# Reading a nanobody interface on a SnoaL-like domain, one change at a time

The target is a SnoaL-like domain-containing protein from Paracoccaceae, and the binder is a nanobody.

Target sequence: MSRLSMIDAWLNDVWGEGRLDRIDSLFATEAQANGLMPGLELRPEEFRELVPALRVHLRDIKITVLRHCETEDWLWTLLQIDGTAAQSGHHVCFNGQLAMRFEGDRIAEAYNNYDVIALFEEIELLPRDTIALCLSGESLA

Starting nanobody sequence: QVQLVESGGALVQPGGSLRLSCAASGFTRSPSAMRWYRQAPGKEREWVAGMIVPIDLRSYEDSVKGRFTISRDDARNTVYLQMNSLKPEDTAVYYCNVFNGRSYWGQGTQVTVSS

Predicted complex (target, then binder):
């Protein structure tokens, strides 16, 4: 199974199906996930506890790999994330990127960049047009 | 200047309990993560427990789950590790780690579980 096929299945097993047992099987012992919380590197054990926290807000998560590039031990993916807002029932769609360095068949480090402002606007935890308000100099704090 | 001071390590009998403390000072804002690691003689340092501070997300290594509890006193800027039902395998130097843009480490406190 290619690294791409493995990651595609893994993302949907973990996020879509809530298969937390899949997290430990993919990460190297000292692996860290970056970019999920500002400035914070998450250990696999911490990531395992973070997944349910998101799934409370977003149901029926499906992750689609739109593009990818693999060079040496790195795999980069451009992702589309679809789901259903738990409170409103409305469809949510946003994009993200995930870069991973492998040691053998395991992830040694991961870097996430998702459009979390779009997500939080769509699930109504941030006001609409948050970026435009901030660019105009308006403080939302 | 950031400083981390661990305390509470001791010699205890199997089945006993200890509470480790890590007093943090010199931080201008709340840490992003507070974690405990341990290193037994001849072994690699291993993660034991952690807390993602802004969302109070607590997690534990499988071998200590149900026996150890990580907690924090916001007012005193101190993180704790309550260790119950201690086993000889828990013998190690325990290190506090705080992440706030970078990692900071304490000097460690020795825990010995022996008859």
């Amino acid at each position: 199974m290619s690294r791409l096929s493995m990651i595609d299945a893994w993302l949907n097993d973990v996020w879509g199906e809530g298969r937390l047992d899949r997290i430990d099987s993919l990460f190297a012992t000292e692996a860290q996930a970056n970019g999920l919380m500002p400035g914070l590197e998450l250990r696999p054990e911490e990531f395992r506890e973070l997944v349910p926290a998101l799934r409370v807000h977003l149901r029926d998560i499906k992750i689609t790999v739109l593009r990818h590039c693999e060079t040496e031990d790195w795999l980069w993916t451009l992702l589309q994330i679809d789901g259903t807002a738990a409170q409103s029932g409305h469809h949510v769609c946003f994009n993200g990127q995930l870069a991973m360095r492998f040691e053998g068949d395991r992830i040694a480090e991961a870097y996430n960049n998702y459009d979390v402002i779009a997500l939080f606007e769509e699930i109504e935890l941030l006001p609409r047009d948050t970026i435009a308000l901030c660019l105009s100099g308006e403080s939302l704090a | 200047q950031v400083q981390l001071v661990e305390s509470g390590g001791a010699l205890v009998q199997p089945g006993g309990s200890l509470r480790l403390s890590c007093a943090a000072s010199g931080f201008t804002r709340s840490p992003s993560a507070m974690r405990w690691y341990r290193q037994a003689p001849g072994k690699e340092r291993e993660w034991v427990a952690g807390m993602i501070v802004p969302i109070d997300l607590r997690s534990y290594e499988d071998s200590v789950k149900g026996r150890f509890t990580i907690s924090r006193d916001d007012a005193r800027n101190t993180v704790y590790l309550q260790m119950n039902s201690l086993k000889p395998e828990d013998t190690a130097v325990y290190y506090c780690n705080v992440f706030n843009g970078r990692s900071y480490w304490g000097q460690g406190t020795q825990v010995t579980v022996s008859s």

The structures and the outcomes below are all computed, not measured: each outcome is a prediction drawn from a modelled complex of the two chains. Residues are numbered sequentially along each chain as shown, not by an antibody numbering scheme.

## CDR1 and CDR2 near Leu40, Glu49 and Leu50

The first variant is A33S/L57M/R58Y. In the parent sequence, Ala33 in CDR1 packs against the target's Leu40. Leu57 in CDR2 sits against the target's Glu49 and Leu50, while its neighbour Arg58 makes only a faint contact with Glu49.

This variant ranks worse, so the parent sequence stays as it is. The model does not place any of the three new side chains reliably, so there are no new contacts to read. With three changes made together, the loss can't be pinned on one of them.

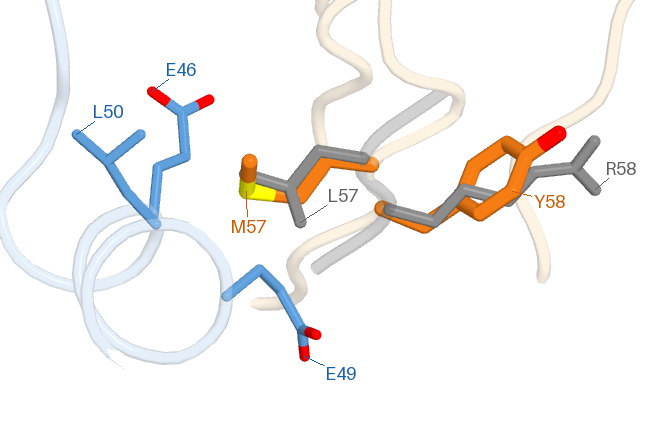
Close-up of L57M and R58Y near target residues Glu46, Glu49 and Leu50, with the old side chains in gray, the new ones in orange and the target's residues in blue. Each close-up shows one of several predicted models, with close polar atoms joined by dashes; only those that persist from model to model count as bonds in the text.

Next comes L57W/S59R, both in CDR2. Leu57 has the contacts just described, and Ser59 packs against the target's Glu46.

The pair is predicted to destabilize the complex strongly, and the parent sequence is kept. An arginine near Glu46 might look attractive on charge alone, but the model finds no dependable position for Arg59 or for Trp57. One plausible reading is that the bulk of two large side chains is hard to fit here, though the contacts can't confirm it.

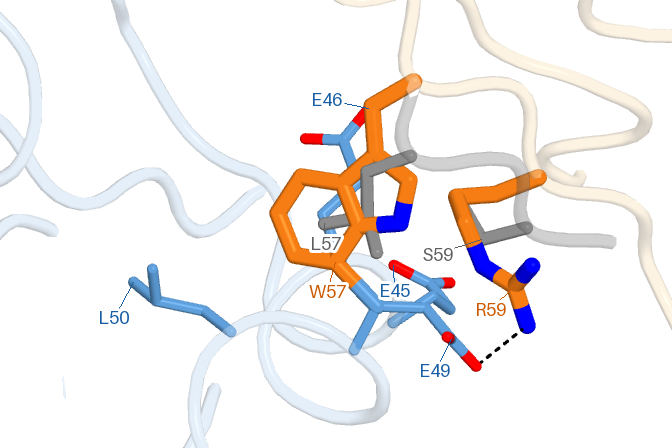
Close-up of L57W and S59R near target residues Glu45, Glu46, Glu49 and Leu50.

## CDR2 and CDR3 near Gly39, Leu40 and Glu41

R58L/S103H changes one residue in each of two loops. Arg58 still has only its faint contact with the target's Glu49, and Ser103 in CDR3 has no steady contact with the target.

Predicted affinity increases, and this variant becomes the new parent sequence. Leu58 touches Glu49 as lightly as the arginine did. His103, however, forms a hydrogen bond to the target's Glu41. Elsewhere, Ser32 gains a hydrogen bond to the backbone of Gly39, and Phe99 now packs on Glu41 rather than Gly39. Lys65 loses its salt bridge with Glu49. The new histidine bond is a likely contributor, but the two changes were not tried separately.

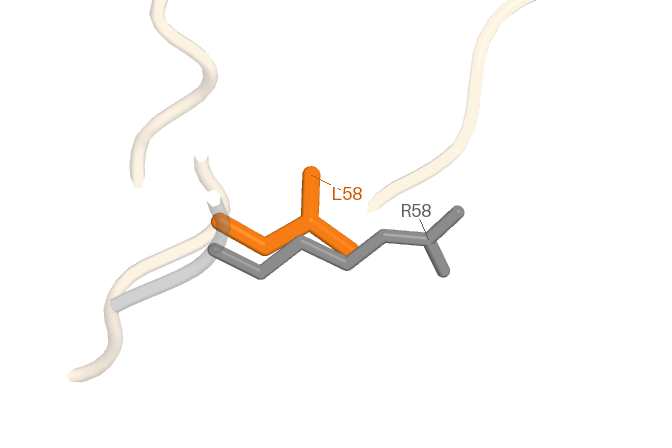
Close-up of R58L, where no target residue is close enough to be drawn.

F99Q is a single change in CDR3. In the current parent sequence, the aromatic ring of Phe99 packs against the target's Glu41.

The variant is a better predicted binder and is carried forward. Gln99 packs on the target's Leu40 and Glu41, and its side chain also hydrogen-bonds to the backbone of Gly39 and Glu41. Since this change stands alone, the gain belongs to it. The likely reason is that a polar side chain can satisfy exposed backbone groups that phenylalanine cannot.

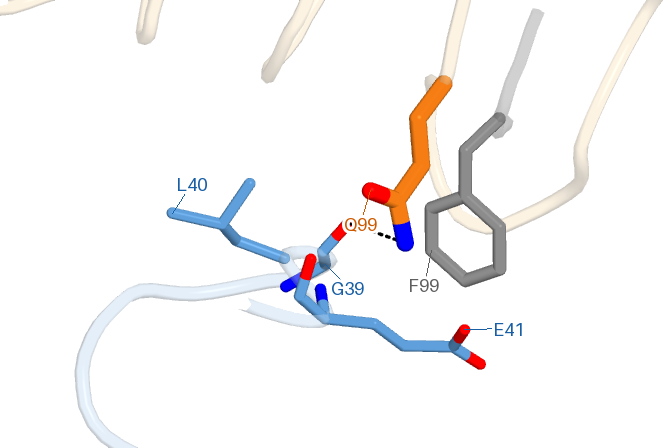
Close-up of F99Q near target residues Gly39, Leu40 and Glu41.

G50V/G101S replaces two glycines. Gly50 in CDR2 lies at the margin of contact with the target's Glu46, and Gly101 in CDR3 is similarly marginal to the target's Gly39.

The double change is predicted to be very harmful, and the parent sequence is unchanged. Neither Val50 nor Ser101 gets a reliable placement. Valine adds an oily side chain near a charged glutamate, which may be part of the problem, but the two changes can't be separated.

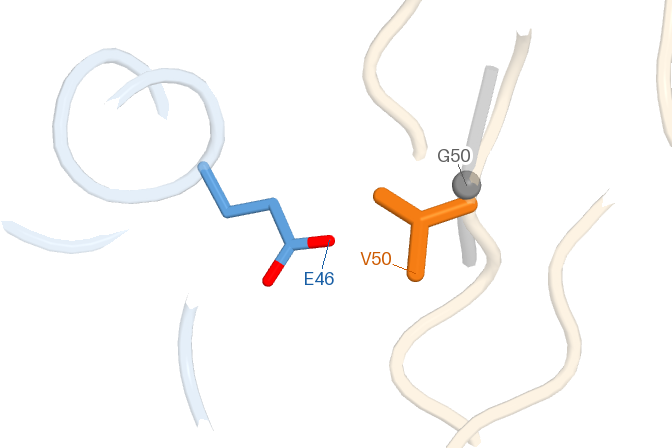
Close-up of G50V near target residue Glu46.

N100Q lengthens a polar side chain in CDR3. Asn100 has no steady contact with the target.

This change is predicted to be harmless: the variant ranks about the same, and the parent sequence is kept. Gln100 has no steady contact either, which fits a position that plays little direct part in binding.

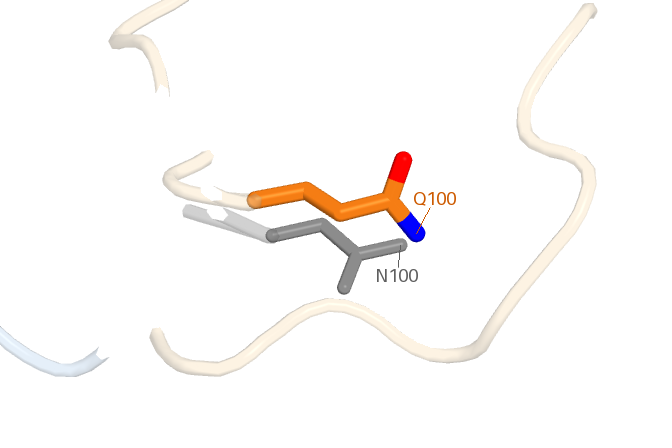
Close-up of N100Q, where no target residue is close enough to be drawn.

## CDR2 near Met37 and Leu50, with CDR3 alongside

I55T/L57T puts threonine at two oily CDR2 positions. Ile55 packs against the target's Met37, and Leu57 against Glu49 and Leu50.

The variant ranks worse and is not adopted. Thr55 keeps only a trace of the Met37 contact, and Thr57 still packs on Glu49 but no longer on Leu50. Ser59 picks up packing on the target's Glu45, which does not make up the difference. Threonine is smaller than isoleucine or leucine and more polar, so weaker oily packing is the probable cause. How much each position contributes stays open.

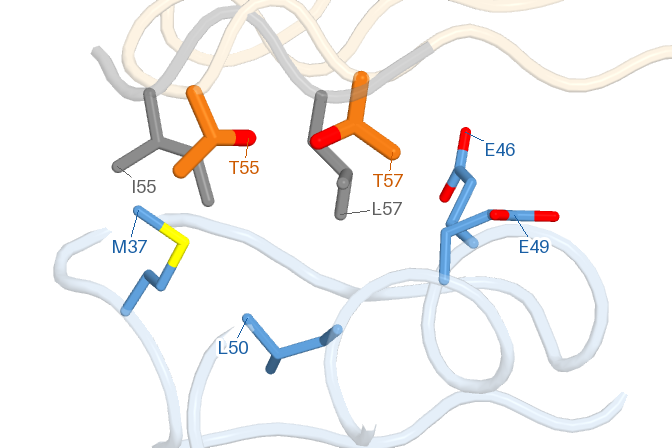
Close-up of L57T and I55T near target residues Met37, Glu46, Glu49 and Leu50.

L58K/Q99Y revisits two positions altered earlier. Leu58 barely reaches the target's Glu49. Gln99 packs on Leu40 and Glu41 and hydrogen-bonds to the backbone of Gly39 and Glu41.

Together these changes make a poorer predicted binder, so the parent sequence stands. Lys58 comes no closer to Glu49 than leucine did, despite its opposite charge. Tyr99 keeps the packing on Leu40 and Glu41 but loses the backbone hydrogen bonds, and that loss is the clearest candidate for the decline.

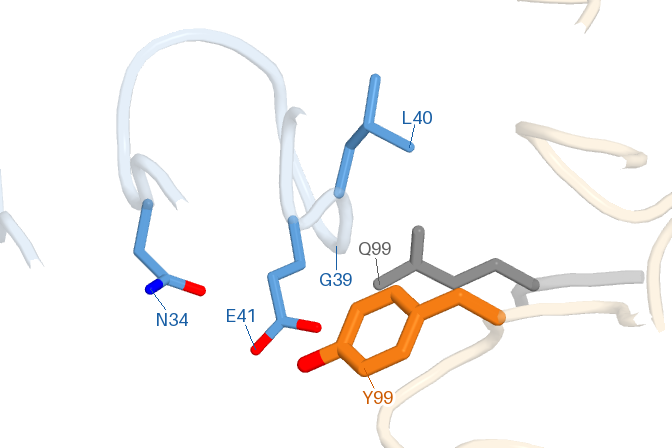
Close-up of Q99Y near target residues Asn34, Gly39, Leu40 and Glu41.

## CDR1 and CDR3 around Leu40

S32T/R35A/G101Y spans both loops. Ser32 in CDR1 packs on the target's Leu40. Arg35, also in CDR1, forms a salt bridge with the target's Glu46 and a hydrogen bond to the backbone of Glu41. Gly101 only grazes Gly39.

Predicted affinity decreases sharply, and the parent sequence is retained. Thr32 still packs on Leu40, and Tyr101 gains packing on Pro38 and Gly39 along with a backbone-to-backbone hydrogen bond to Gly39. Ala35 has no steady contact at all. Gln99 also loses its bond to the Gly39 backbone, and Ile55 its packing on Met37, while Ile52 moves from Glu46 to Met37. The missing charge at position 35 is a reasonable suspect, since alanine cannot pair with Glu46.

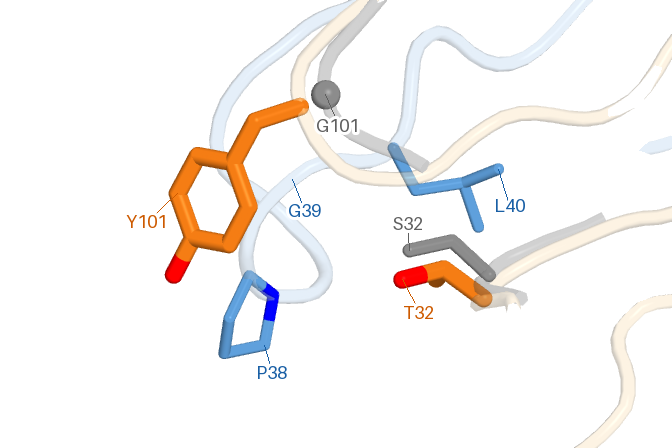
Close-up of S32T and G101Y near target residues Pro38, Gly39 and Leu40.

R29L/S32G/G101Q leaves Arg35 alone. Arg29 in CDR1 has no steady contact with the target, Ser32 packs on Leu40, and Gly101 has its marginal contact with Gly39.

This combination is predicted to stabilize the complex, and it becomes the new parent sequence. The contacts don't explain why. Leu29 touches nothing steadily, Gly32 has a weaker hold on Leu40 than serine had, and Gln101 is as marginal as the glycine. Nearby, Ala33 packs on Leu40 and Ser59 on Glu45, but Ile52 loses Glu46 and Ile55 loses Met37. The credit belongs to the three changes as a group.

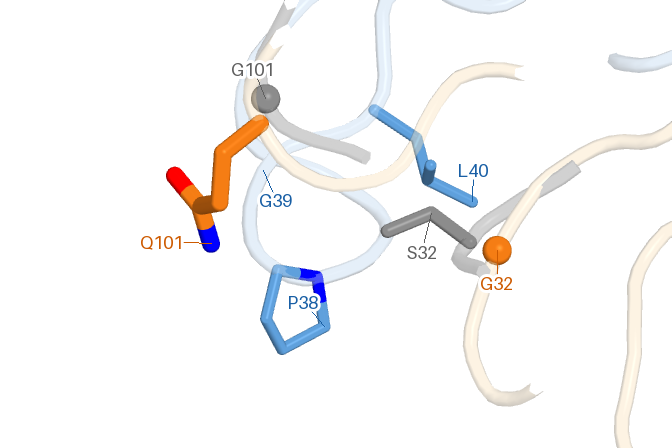
Close-up of S32G and G101Q near target residues Pro38, Gly39 and Leu40.

## CDR2 against the glutamate-rich helix

L57Y is a single change. Leu57 packs on the target's Glu49 and Leu50.

It ranks worse, and the parent sequence is kept. Tyr57 holds both of those contacts and adds packing on the target's Ala53, yet Ile52 no longer packs on Leu40. More contact at one position is not a gain if a neighbour loses its own. The larger aromatic side chain may be what disturbs the arrangement.

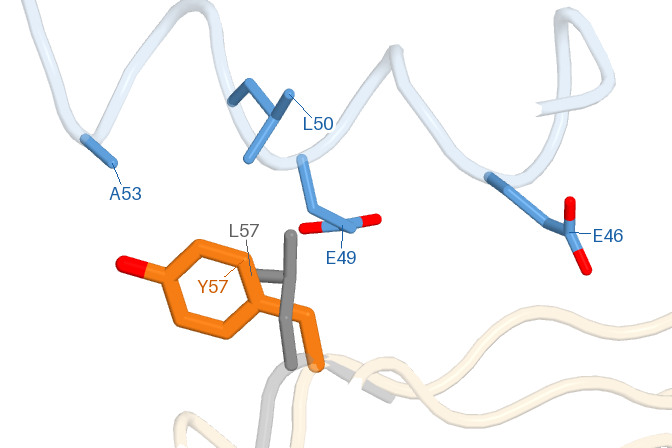
Close-up of L57Y near target residues Glu46, Glu49, Leu50 and Ala53.

L57D/S59D places two acids in CDR2. Leu57 has the contacts above, and Ser59 packs on the target's Glu45 and Glu46.

The pair is predicted to be very harmful and is dropped. Neither aspartate can be placed with confidence. Charge gives a simple likely reason: both acids would sit beside target glutamates, and like charges repel.

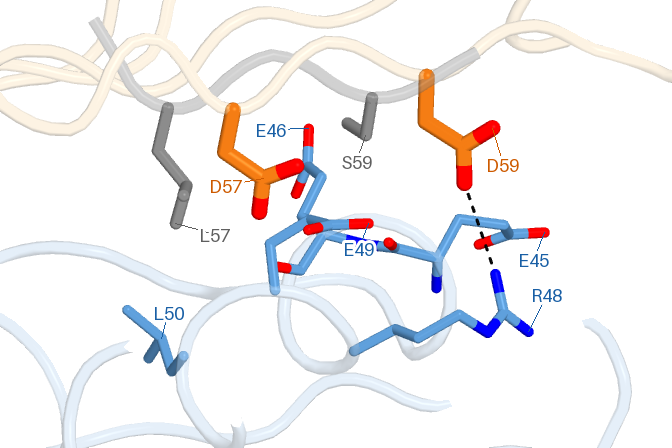
Close-up of L57D and S59D near target residues Glu45, Glu46, Arg48, Glu49 and Leu50.

## Arg35 and its neighbours

A33F/R35E/L57E changes three residues that all touch the target. Ala33 packs on Leu40, Arg35 pairs with Glu46 and hydrogen-bonds to the backbone of Glu41, and Leu57 packs on Glu49 and Leu50.

The variant is a far poorer predicted binder, and the parent sequence remains. None of the new side chains has a trustworthy position. Glu35 and Glu57 would both bring negative charge to target glutamates, so repulsion probably plays a part, though the share due to Phe33 is unknown.

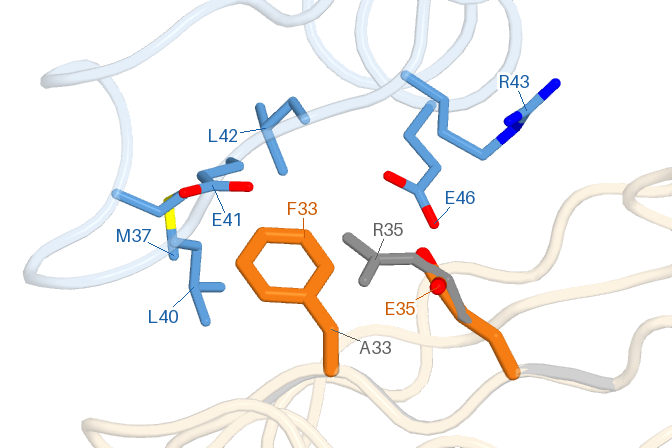
Close-up of R35E and A33F, with the variant laid onto the earlier design's pose, near target residues Met37, Leu40, Glu41, Leu42, Arg43 and Glu46.

R35N/I55F/H103Y again includes Arg35, with the same contacts. Ile55 now only brushes the target's Met37, and His103 hydrogen-bonds to Glu41.

The complex is predicted to be strongly destabilized, and the parent sequence does not change. The model gives no reliable position for Asn35, Phe55 or Tyr103. Asparagine is polar but uncharged, so it cannot replace the salt bridge to Glu46. That is a likely part of the loss, not a proven whole.

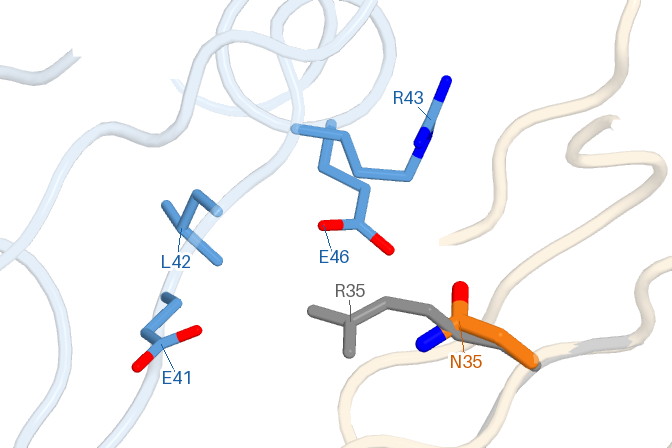
Close-up of R35N, with the variant laid onto the earlier design's pose, near target residues Glu41, Leu42, Arg43 and Glu46.

A33S now appears by itself. Ala33 packs on the target's Leu40.

Predicted affinity decreases, and alanine is kept. Ser33 still packs on Leu40 and even gains a hydrogen bond to Glu46, but Ile52 loses its packing on Leu40. The likely lesson is that an added polar bond does not repay weaker oily packing around Leu40.

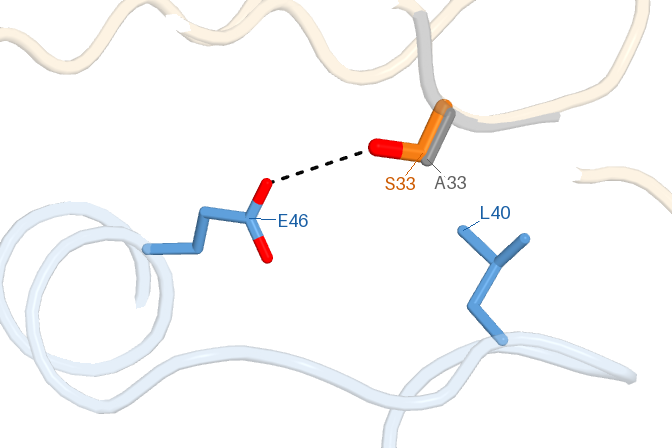
Close-up of A33S near target residues Leu40 and Glu46.

## Ile52, Leu57 and Gln99 around the oily patch

I52L/L57F swaps one oily side chain for another at two CDR2 positions. Ile52 packs on the target's Leu40, and Leu57 on Glu49 and Leu50.

The variant ranks worse, leaving the parent sequence in place. Leu52 packs on Leu42 and Glu46 instead of Leu40. Phe57 keeps the contacts of leucine and adds Ala53. Meanwhile Ala33 loses Leu40 and Ser59 loses Glu46. Side-chain shape seems to matter here as well as oiliness, though the pair can't be split.

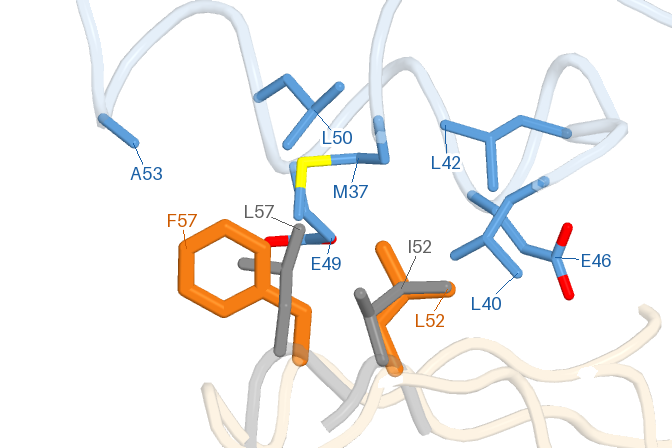
Close-up of L57F and I52L near target residues Met37, Leu40, Leu42, Glu46, Glu49, Leu50 and Ala53.

S30R/L57I/Q99Y covers all three loops. Ser30 in CDR1 has no steady contact with the target, Leu57 packs on Glu49 and Leu50, and Gln99 packs on Leu40 while hydrogen-bonding to the backbone of Gly39 and Glu41.

This is predicted to be a much poorer binder, and the parent sequence is kept. Arg30 finds no steady partner, and Ile57 keeps leucine's contacts. Tyr99 packs on Leu40 and Glu41 without the backbone hydrogen bonds, and both Ala33 and Ile52 lose Leu40. As before with Tyr99, the lost backbone bonds are a likely factor.

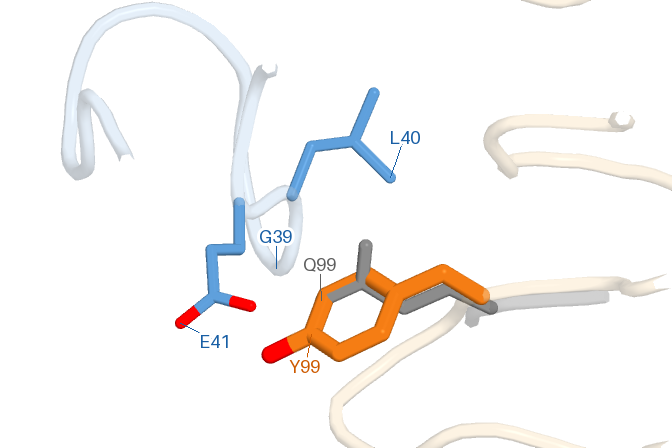
Close-up of Q99Y near target residues Gly39, Leu40 and Glu41.

## The overall best design

The best design is the parent sequence formed by R29L/S32G/G101Q on top of R58L/S103H and F99Q. It ranks far better than the starting nanobody, and its modelled interface carries moderate confidence.

Final nanobody sequence: QVQLVESGGALVQPGGSLRLSCAASGFTLSPGAMRWYRQAPGKEREWVAGMIVPIDLLSYEDSVKGRFTISRDDARNTVYLQMNSLKPEDTAVYYCNVQNQRHYWGQGTQVTVSS

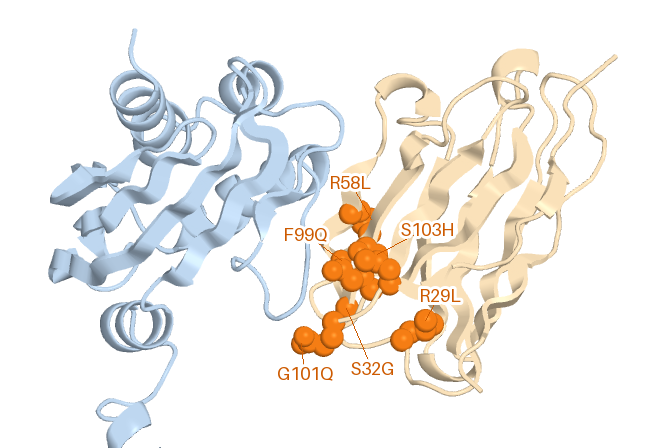
The whole final complex, with the target in pale blue, the binder in pale orange and the side chains that differ from the start as orange spheres.

## What this target wants from a binder

The predictions favor a nanobody that combines a positive charge for the target's glutamates, snug oily packing on its leucines, and polar side chains that reach its loop backbone.

Arg35 is the charged anchor, facing Glu46 and the backbone of Glu41. Alanine, glutamate and asparagine there all appear in variants that rank far worse, always alongside other changes. The safest reading is to keep the arginine.

Around Leu40, the predictions favor a small, oily Ala33 beside Ile52. Serine at position 33 is worse even on its own. Leucine at position 52 was tried only with another change, so the case for isoleucine is weaker.

At position 57, leucine suits Glu49 and Leu50. Tyrosine is worse on its own, and every other replacement tried there belongs to a variant that ranks worse. Ser59 sits well beside Glu45 and Glu46; arginine and aspartate there both came with a change at 57, so their separate effects are unknown.

In CDR3, glutamine at position 99 has the clearest support: it beats phenylalanine in a direct comparison, and tyrosine loses its backbone bonds both times. His103 is a promising partner for Glu41, though never tested alone. Position 100 tolerates glutamine as well as asparagine.

The things to avoid are acids facing the glutamates, loss of the charge at 35, and extra bulk or polarity that pulls neighbours away from Leu40. A new contact is worth having only if the surrounding ones survive.